We start with an antibody Fv modelled against a HIT domain-containing protein from Pseudomonadota. It sits on a largely helical surface, with heavy CDR1 at the target's C-terminal end, and heavy CDR2, heavy CDR3 and light CDR3 along a helix rich in acidic residues.

Here is the target: MTNCVLCKDELKPEEGQLIWRGDDCRVIMVNDPDLPGFCRVIWNRHVAEMTDLSYGERDHLMTLVFAVEEAVRHVMHPDKVNIAALGNMVPHIHWHVIPRFKDDAFFPGSAWSKKTQETKASTLEARRKKSQELPAAIKSVIANLS

And here is the starting design: VH: QVQLQESGPGLVKPSETLSLTCTVSGFIVGYGINHWVRQAPGKGLEWLGVILYGGITNYNTPFTSRLTISVDTSKNQFSLKLSSVTAADTAVYYCARAKGSVIAHWGQGTLVTVSS VL: EIVLTQSPDFQSVTPKEKVTITCRASQSIKSSLHWYQQKPDQSPKLLIKHASTLLSGIPSRFSGSGSGTDFTLTINSLEAEDAATYYCQQDLQYPPTFGQGTKLEIK

Here is the predicted structure of the unmutated complex.
């Protein structure tokens, strides 16, 4: 409980980078070697389930999730975006926003499934470079939410 | 810098449809949480409904059969239509927008009178 | 739906006095209670969010407290410009609801 990694709000460099922090939420980009552009929207307080949030809090959180998806689509041009909460390992509200490509390592499975293929190294590196535009794009979209 | 402005007719006949538009500046209408709230003369605030990202709406129960809230992203506007109005619908109508999780930005309000 | 009952409905106050307004919810709303100020012929203005968080730009004489069902807005040393109607509002559940309002006037 007091050892919740998301409650400590400590992000090790090998885990990812903080993109944006507000009063109630934060957005990070996950350092995933296979899925460049993988983002998370994290609720700041320790709350395990979405229905424990007020409607205003749910609306705020989901607005941010959709803003992050919009930025991911615009920057990464994925074949599909996966949006998932899950949380069995860390029962603290966070949403995954994952750009998916038909040639990514897990397609058509989830990011938590067994790898099915290897992405061409030059393609993966190009996506990793492109994903470095995401912090600025996400901040820009969020600034327009007032 | 963030501004909301209501517009529409100030007088509507009974049984007709009240139609209002909120013009938004300083942010993109489709990326936020936009509300309609009204206040009858001398009375308190009454929440009417909300439109979320992606056009998802939630309406206060008494209004579900009469109320439509929609967004026009090309004009950066969201709107209210309330059908079959009566004198009880006479009120100042506010558009409003959430900041974070809470309603924080309000338009100036526009009085709509329902009268023959 | 969740009913919010404010007390008092009306209060005539002298500048520099401490003013207390209460809001009682018909069921627990945890800390999902917000306070608005509305001056005559103006739109509402958010003062306090989540029971006790003062918005940027709001004078420090305003404070809020409470959780569950009982909430309080306090104005410590009232100023003349604080004459207004004050509303509490909950958003724990749809529909969000407002209290009936508390009107403060200056003597």
């Amino acid at each position: 409980m007091t050892n919740c990694v998301l409650c400590k709000d400590e992000l090790k460099p090998e885990e990812g980078q903080l993109i944006w922090r507000g009063d109630d939420c934060r957005v990070i980009m996950v350092n995933d070697p296979d899925l460049p552009g993988f983002c998370r929207v994290i609720w700041n307080r320790h709350v395990a389930e979405m229905t424990d949030l007020s409607y205003g809090e749910r609306d705020h959180l989901m607005t941010l999730v959709f803003a992050v998806e919009e930025a991911v689509r615009h920057v990464m041009h994925p074949d599909k975006v996966n949006i998932a909460a899950l949380g069995n390992m860390v029962p603290h509200i966070h949403w995954h926003v994952i750009p998916r490509f038909k040639d990514d390592a897990f397609f058509p499975g989830s990011a938590w499934s067994k790898k099915t293929q290897e992405t061409k190294a030059s393609t993966l590196e190009a996506r990793r470079k492109k994903s470095q535009e995401l912090p600025a794009a996400i901040k820009s979209v969020i600034a327009n939410l007032s | 810098q963030v501004q909301l402005q209501e517009s529409g007719p100030g007088l509507v006949k009974p049984s007709e449809t009240l139609s209002l538009t909120c013009t938004v500046s300083g942010f993109i209408v489709g990326y936020g949480i936009n509300h309609w709230v009204r206040q009858a003369p001398g009375k308190g605030l009454e929440w009417l409904g909300v439109i979320l990202y992606g056009g998802i709406t939630n309406y206060n129960t008494p209004f579900t059969s009469r109320l439509t809230i929609s967004v026009d992203t090309s004009k950066n506007q969201f709107s209210l239509k309330l059908s079959s109005v009566t004198a009880a619908d006479t009120a100042v109508y506010y558009c409003a927008r959430a900041k974070g999780s809470v309603i924080a930005h309000w338009g100036q309000g526009t009085l709509v009178t329902v009268s023959s | 739906e969740i009913v919010l009952t404010q007390s008092p409905d009306f209060q005539s106050v002298t500048p520099k006095e401490k003013v207390t307004i209460t809001c009682r919810a018909s069921q627990s709303i945890k800390s999902s209670l917000h306070w608005y100020q509305q001056k005559p012929d103006q739109s509402p203005k958010l003062l306090i969010k989540h029971a006790s968080t003062l918005l940027s730009g709001i004078p420090s004489r305003f404070s809020g407290s409470g959780s569950g069902t009982d909430f309080t807005l306090t104005i410590n040393s009232l100023e003349a410009e604080d004459a207004a109607t004050y509303y509490c509002q909950q958003d724990l559940q749809y529909p969000p609801t407002f209290g009936q309002g508390t009107k403060l006037e200056i003597k």

Numbering runs sequentially along each chain, not by an antibody scheme, and binder residues are marked heavy or light. Every structure and outcome here comes from a computational prediction, with nothing measured at the bench. We compare each mutant with the parent, meaning the best design so far.

Take light L92->Q, in CDR3. The leucine rests against target S54 and makes a backbone hydrogen bond with target Y55. The mutant complex is predicted to be tighter than the starting one, so this becomes the parent. Glutamine keeps both contacts, and heavy R97 gains a hydrogen bond to the backbone of target N144. A polar side chain may simply be a better neighbour for serine.

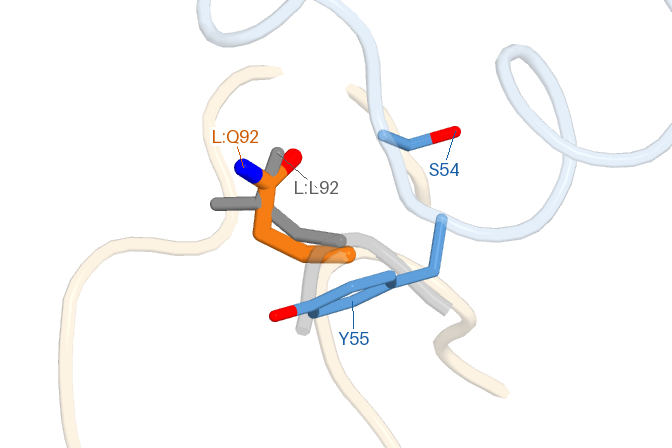
Light L92->Q beside target S54 and Y55, with the old side chain gray, the new one orange and target residues blue. Throughout, dashed lines are the polar contacts of just the one model drawn; a bond that most other predictions lack is treated as absent in the text.

Next door is light Q93->V, where the glutamine lies against target Y55. We would expect this mutant to bind about as tightly as the parent, which stays. Valine touches the same tyrosine, suggesting that this contact needs no amide. A backbone hydrogen bond from heavy G100 to target H60 disappears at no apparent cost.

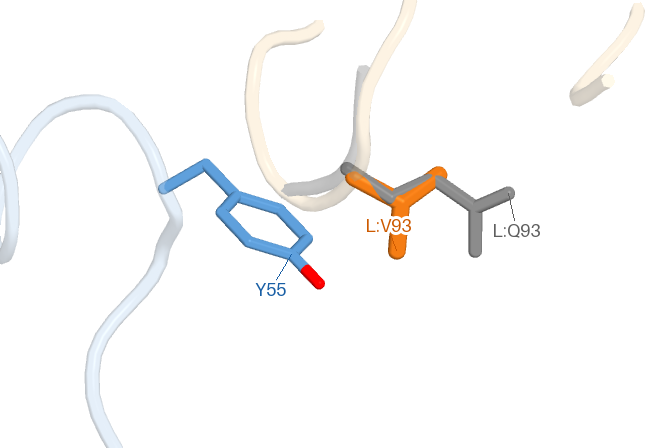
Light Q93->V beside target Y55.

Now heavy G32->Y, in CDR1, where the glycine only grazes target L145. The prediction is a large loss in affinity. No reliable pose emerges, so we can only infer that the loop lacks room for a ring or needs glycine's backbone freedom.

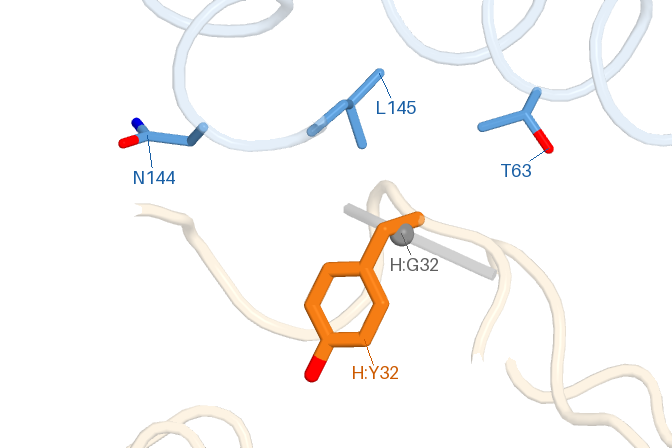
Heavy G32->Y with target T63, N144 and L145.

Light Y94->K replaces a CDR3 tyrosine that leans on target Y55 and hydrogen-bonds to target D59. The modelled complex is about as tight as the parent's, and we keep tyrosine. Lysine still meets target Y55, though light Q93 no longer does, and the hydrogen bond goes. Perhaps a positive charge near an acidic helix compensates.

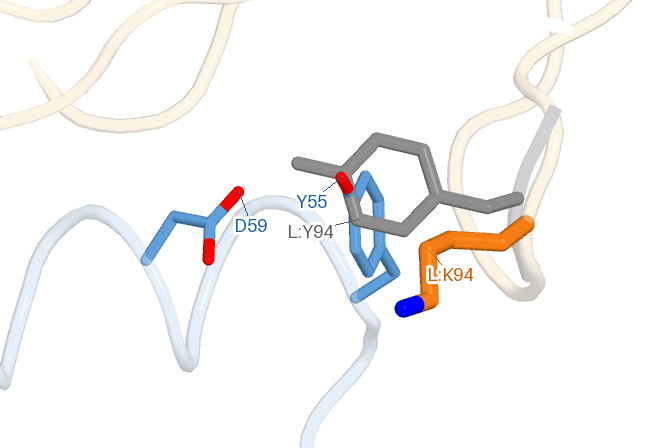
Light Y94->K with target Y55 and D59.

Heavy I33->D/light Y94->H changes that same tyrosine together with a CDR1 isoleucine that touches target D59. One would expect far weaker binding than with the parent. This mutant cannot be placed with confidence. Repulsion between the new aspartate and target D59 is plausible, but we cannot separate the two substitutions.

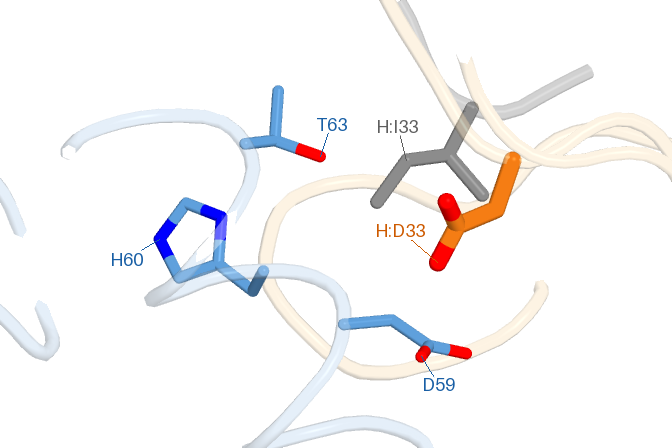
Heavy I33->D with target D59, H60 and T63.

Heavy G32->D returns to the glycine at the edge of target L145. Here the computed result is a large drop in affinity, with no dependable pose to inspect. Since an aromatic ring and a small acid fare alike, the position probably needs glycine's size or flexibility.

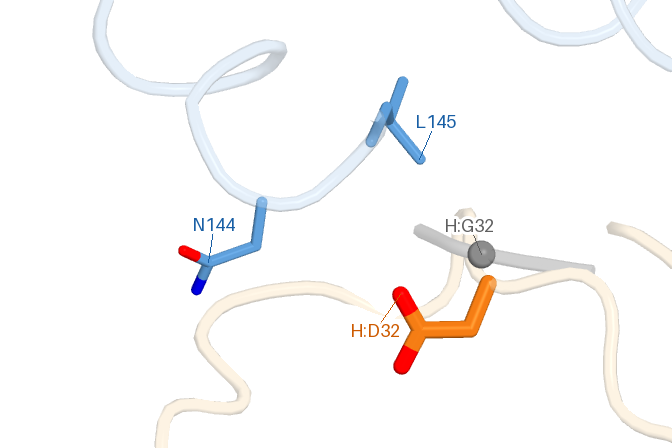
Heavy G32->D with target N144 and L145.

Heavy Y31->F removes the hydroxyl from a CDR1 ring lying against target E70, V141 and L145. The predicted complex is about as tight as before, so the parent stands. Phenylalanine keeps the two hydrophobic contacts and loses target E70, while heavy G100 loses its bond to target H60. The hydroxyl seems to add little here.

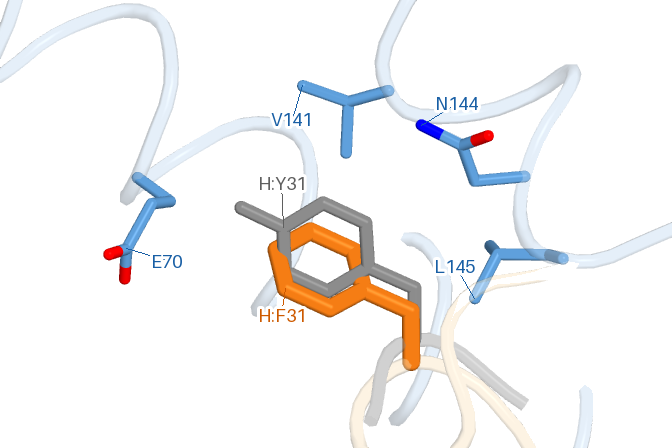
Heavy Y31->F with target E70, V141, N144 and L145.

In the same loop, heavy F27->V shrinks a side chain that rests on target N144. We would expect this mutant to bind more tightly than the parent, and we carry it forward. Valine touches the same asparagine, so the contacts do not explain the gain, though a smaller residue may fit more easily against the target's end.

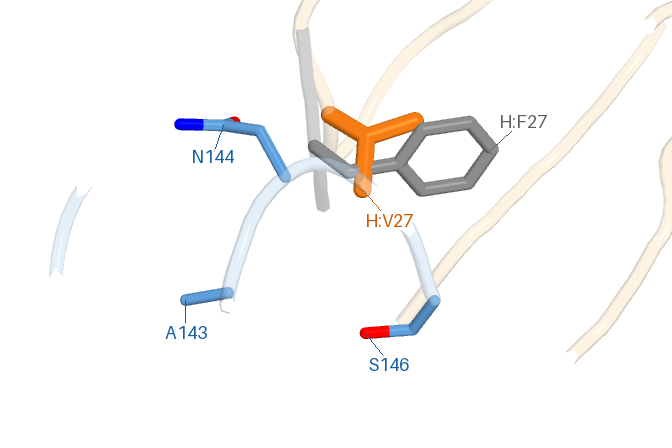
Heavy F27->V with target A143, N144 and S146.

Light D91->N alters a CDR3 aspartate whose backbone hydrogen-bonds to the backbones of target Y55 and G56. The prediction is a gain in affinity, giving us a new parent. Asparagine retains the bond to target G56, and heavy R97 picks up one to the backbone of target S146. The likely benefit is the removal of negative charge near an acidic surface.

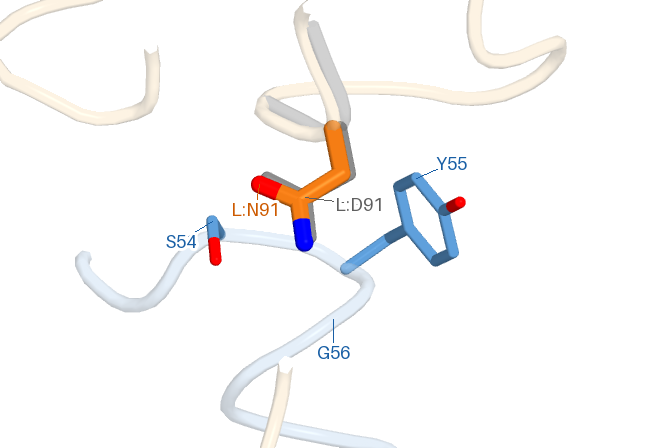
Light D91->N with target S54, Y55 and G56.

Over in CDR1, light S32->A changes a serine that just brushes target S54. The modelled complex is essentially as tight as the parent's, and serine stays. Alanine makes the same glancing contact, which suggests that little depends on this hydroxyl.

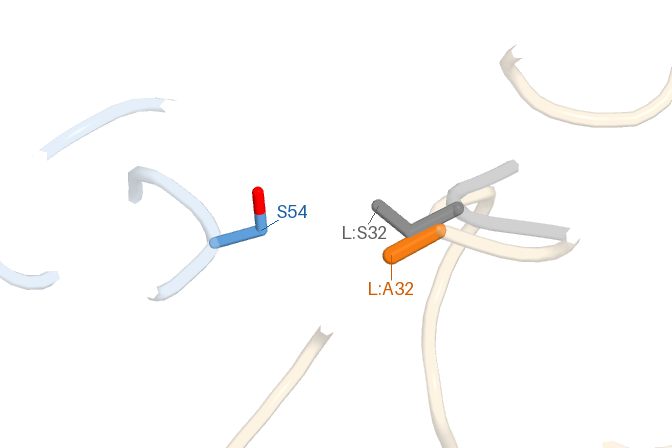
Light S32->A beside target S54.

Now consider heavy Y31->T/light Q92->D. In this parent, the tyrosine hydrogen-bonds to target E70 and also touches target V141 and N144, while the glutamine contacts target S54 and Y55. One would expect the mutant to bind more weakly. Threonine bonds to the backbone of target N144 but leaves E70 and V141, and aspartate keeps only the backbone bond with target Y55. Heavy I28, heavy R97 and light K30 also lose hydrogen bonds. Shorter reach, added negative charge or both could be responsible.

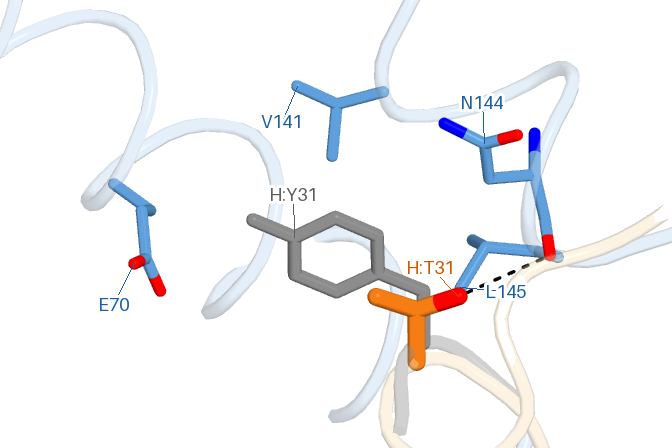
Heavy Y31->T with target E70, V141, N144 and L145.

Heavy Y31->K/light P96->W replaces that same tyrosine at target E70, along with a CDR3 proline that has no consistent target contact. The computed result is higher affinity, and both substitutions enter the parent. Lysine forms a salt bridge with target E70 and touches N144, while tryptophan settles against target G56. Heavy R97 loses its bond to target S146. Charge pairing and a broad ring over a glycine's exposed backbone could each help, but neither is tested alone.

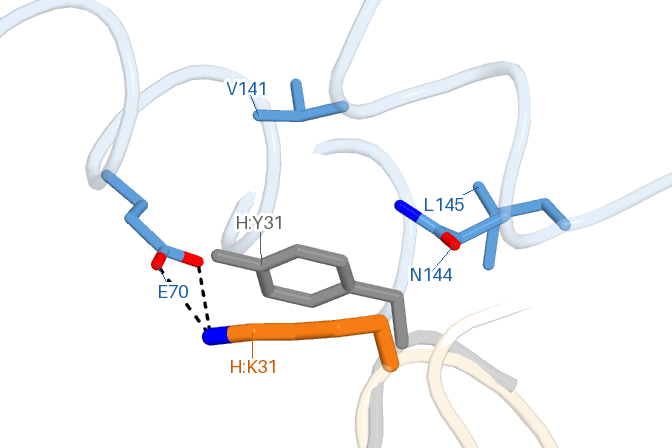
Heavy Y31->K with target E70, V141, N144 and L145.

In CDR2, heavy L52->D replaces a leucine lying against target D59. The predicted complex is far looser than the parent's. The new aspartate finds no lasting contact, and heavy I28 loses its backbone bond to target N144, although heavy V27 now touches target S146. We have probably traded useful packing for repulsion between two acids.

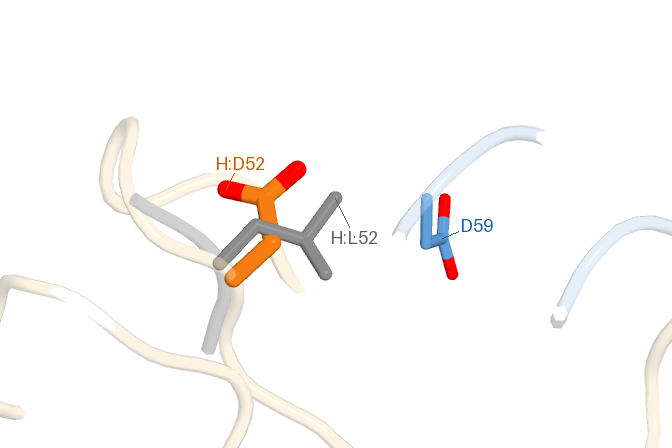
Heavy L52->D beside target D59.

Heavy K31->A/light Y94->F changes the lysine paired with target E70 and the tyrosine bonded to target D59. We would expect much weaker binding than with the parent. Alanine still touches target N144 and phenylalanine target Y55, but both polar links vanish, as does the contact of heavy K99 with target S146. Releasing both acids may explain the result, though we cannot say how much each matters.

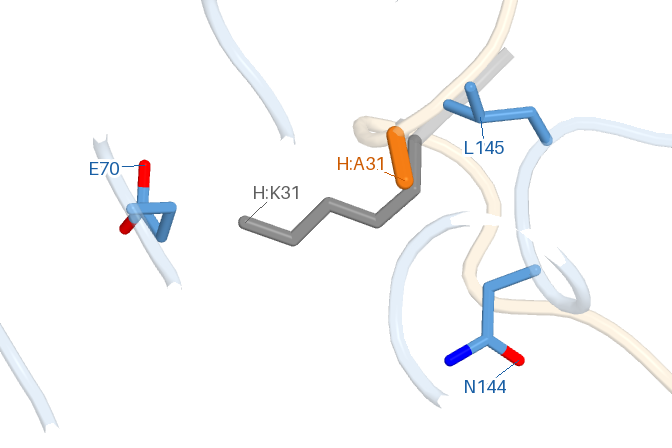
Heavy K31->A with target E70, N144 and L145.

Light Q93->N shortens the glutamine resting on target Y55. The prediction is no real change in affinity, so we keep the parent. Asparagine holds the contact just as valine did, and the position appears tolerant.

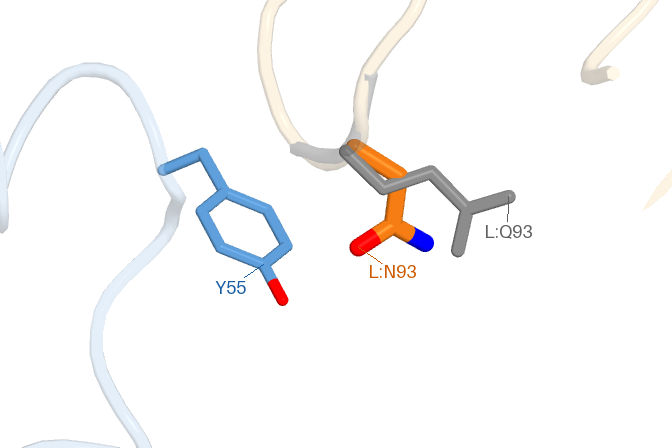
Light Q93->N beside target Y55.

Heavy V27->T/heavy I33->Y alters the CDR1 residues touching target N144 and D59, respectively. The complex is predicted to be much looser than the parent's. There is no trustworthy pose to examine. Threonine is close to valine in size, which makes crowding by tyrosine a reasonable suspicion, but neither substitution is isolated.

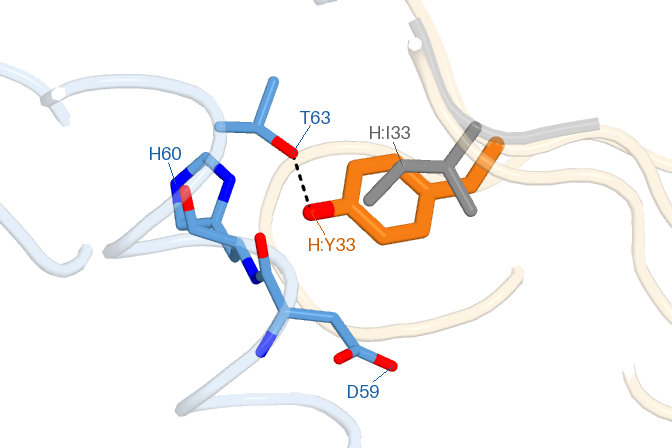
Heavy I33->Y with target D59, H60 and T63.

Light Y94->W enlarges the ring that meets target Y55 and hydrogen-bonds to target D59. One would expect this mutant to bind far more weakly than the parent. Tryptophan keeps the packing and loses the bond. Lysine lost it too, without penalty in an earlier parent, so the trouble may be extra bulk, or losing the bond with no positive charge to compensate.

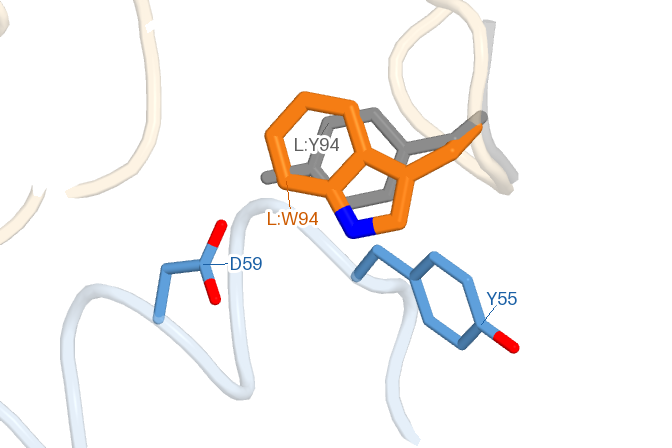
Light Y94->W with target Y55 and D59.

The best design of the series therefore carries heavy F27->V/heavy Y31->K/light D91->N/light L92->Q/light P96->W. It is predicted to bind far more tightly than the start, and its interface is modelled with confidence.

Here is its sequence: VH: QVQLQESGPGLVKPSETLSLTCTVSGVIVGKGINHWVRQAPGKGLEWLGVILYGGITNYNTPFTSRLTISVDTSKNQFSLKLSSVTAADTAVYYCARAKGSVIAHWGQGTLVTVSS VL: EIVLTQSPDFQSVTPKEKVTITCRASQSIKSSLHWYQQKPDQSPKLLIKHASTLLSGIPSRFSGSGSGTDFTLTINSLEAEDAATYYCQQNQQYPWTFGQGTKLEIK

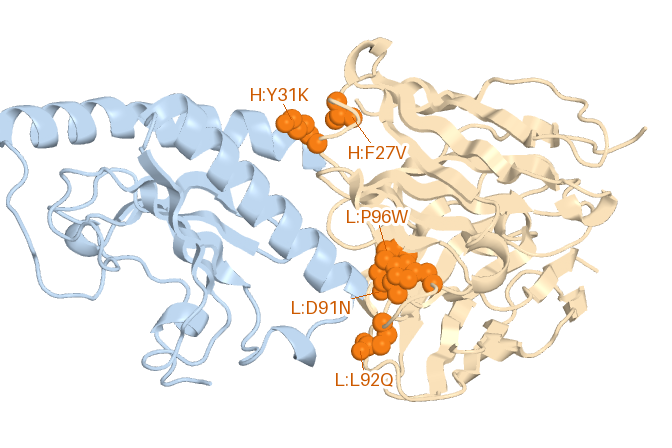
The whole final complex, with the target pale blue, the binder pale orange and the side chains that differ from the start as orange spheres.

So what does this target want? Along its acidic helix, the predictions favor hydrogen-bond donors, positive charge and aliphatic packing. Heavy K31 and Y53 engage target E70, while heavy I33 and L52 rest against target D59 and light Y94 hydrogen-bonds to it. Around target S54 to G56, they favor neutral amides at light 91 and 92, whose backbones bond to the target's, and tryptophan at light 96, at least in company with heavy K31. At the target's C-terminal end, they favor a compact valine at heavy 27 and glycine at heavy 32. Light 32 and 93 appear to leave some freedom.

The predictions argue against acids facing this helix, especially near target D59, against replacing heavy G32, and against tryptophan at light 94. With less certainty, they also discourage a bulky ring at heavy 33 and short side chains at heavy 31.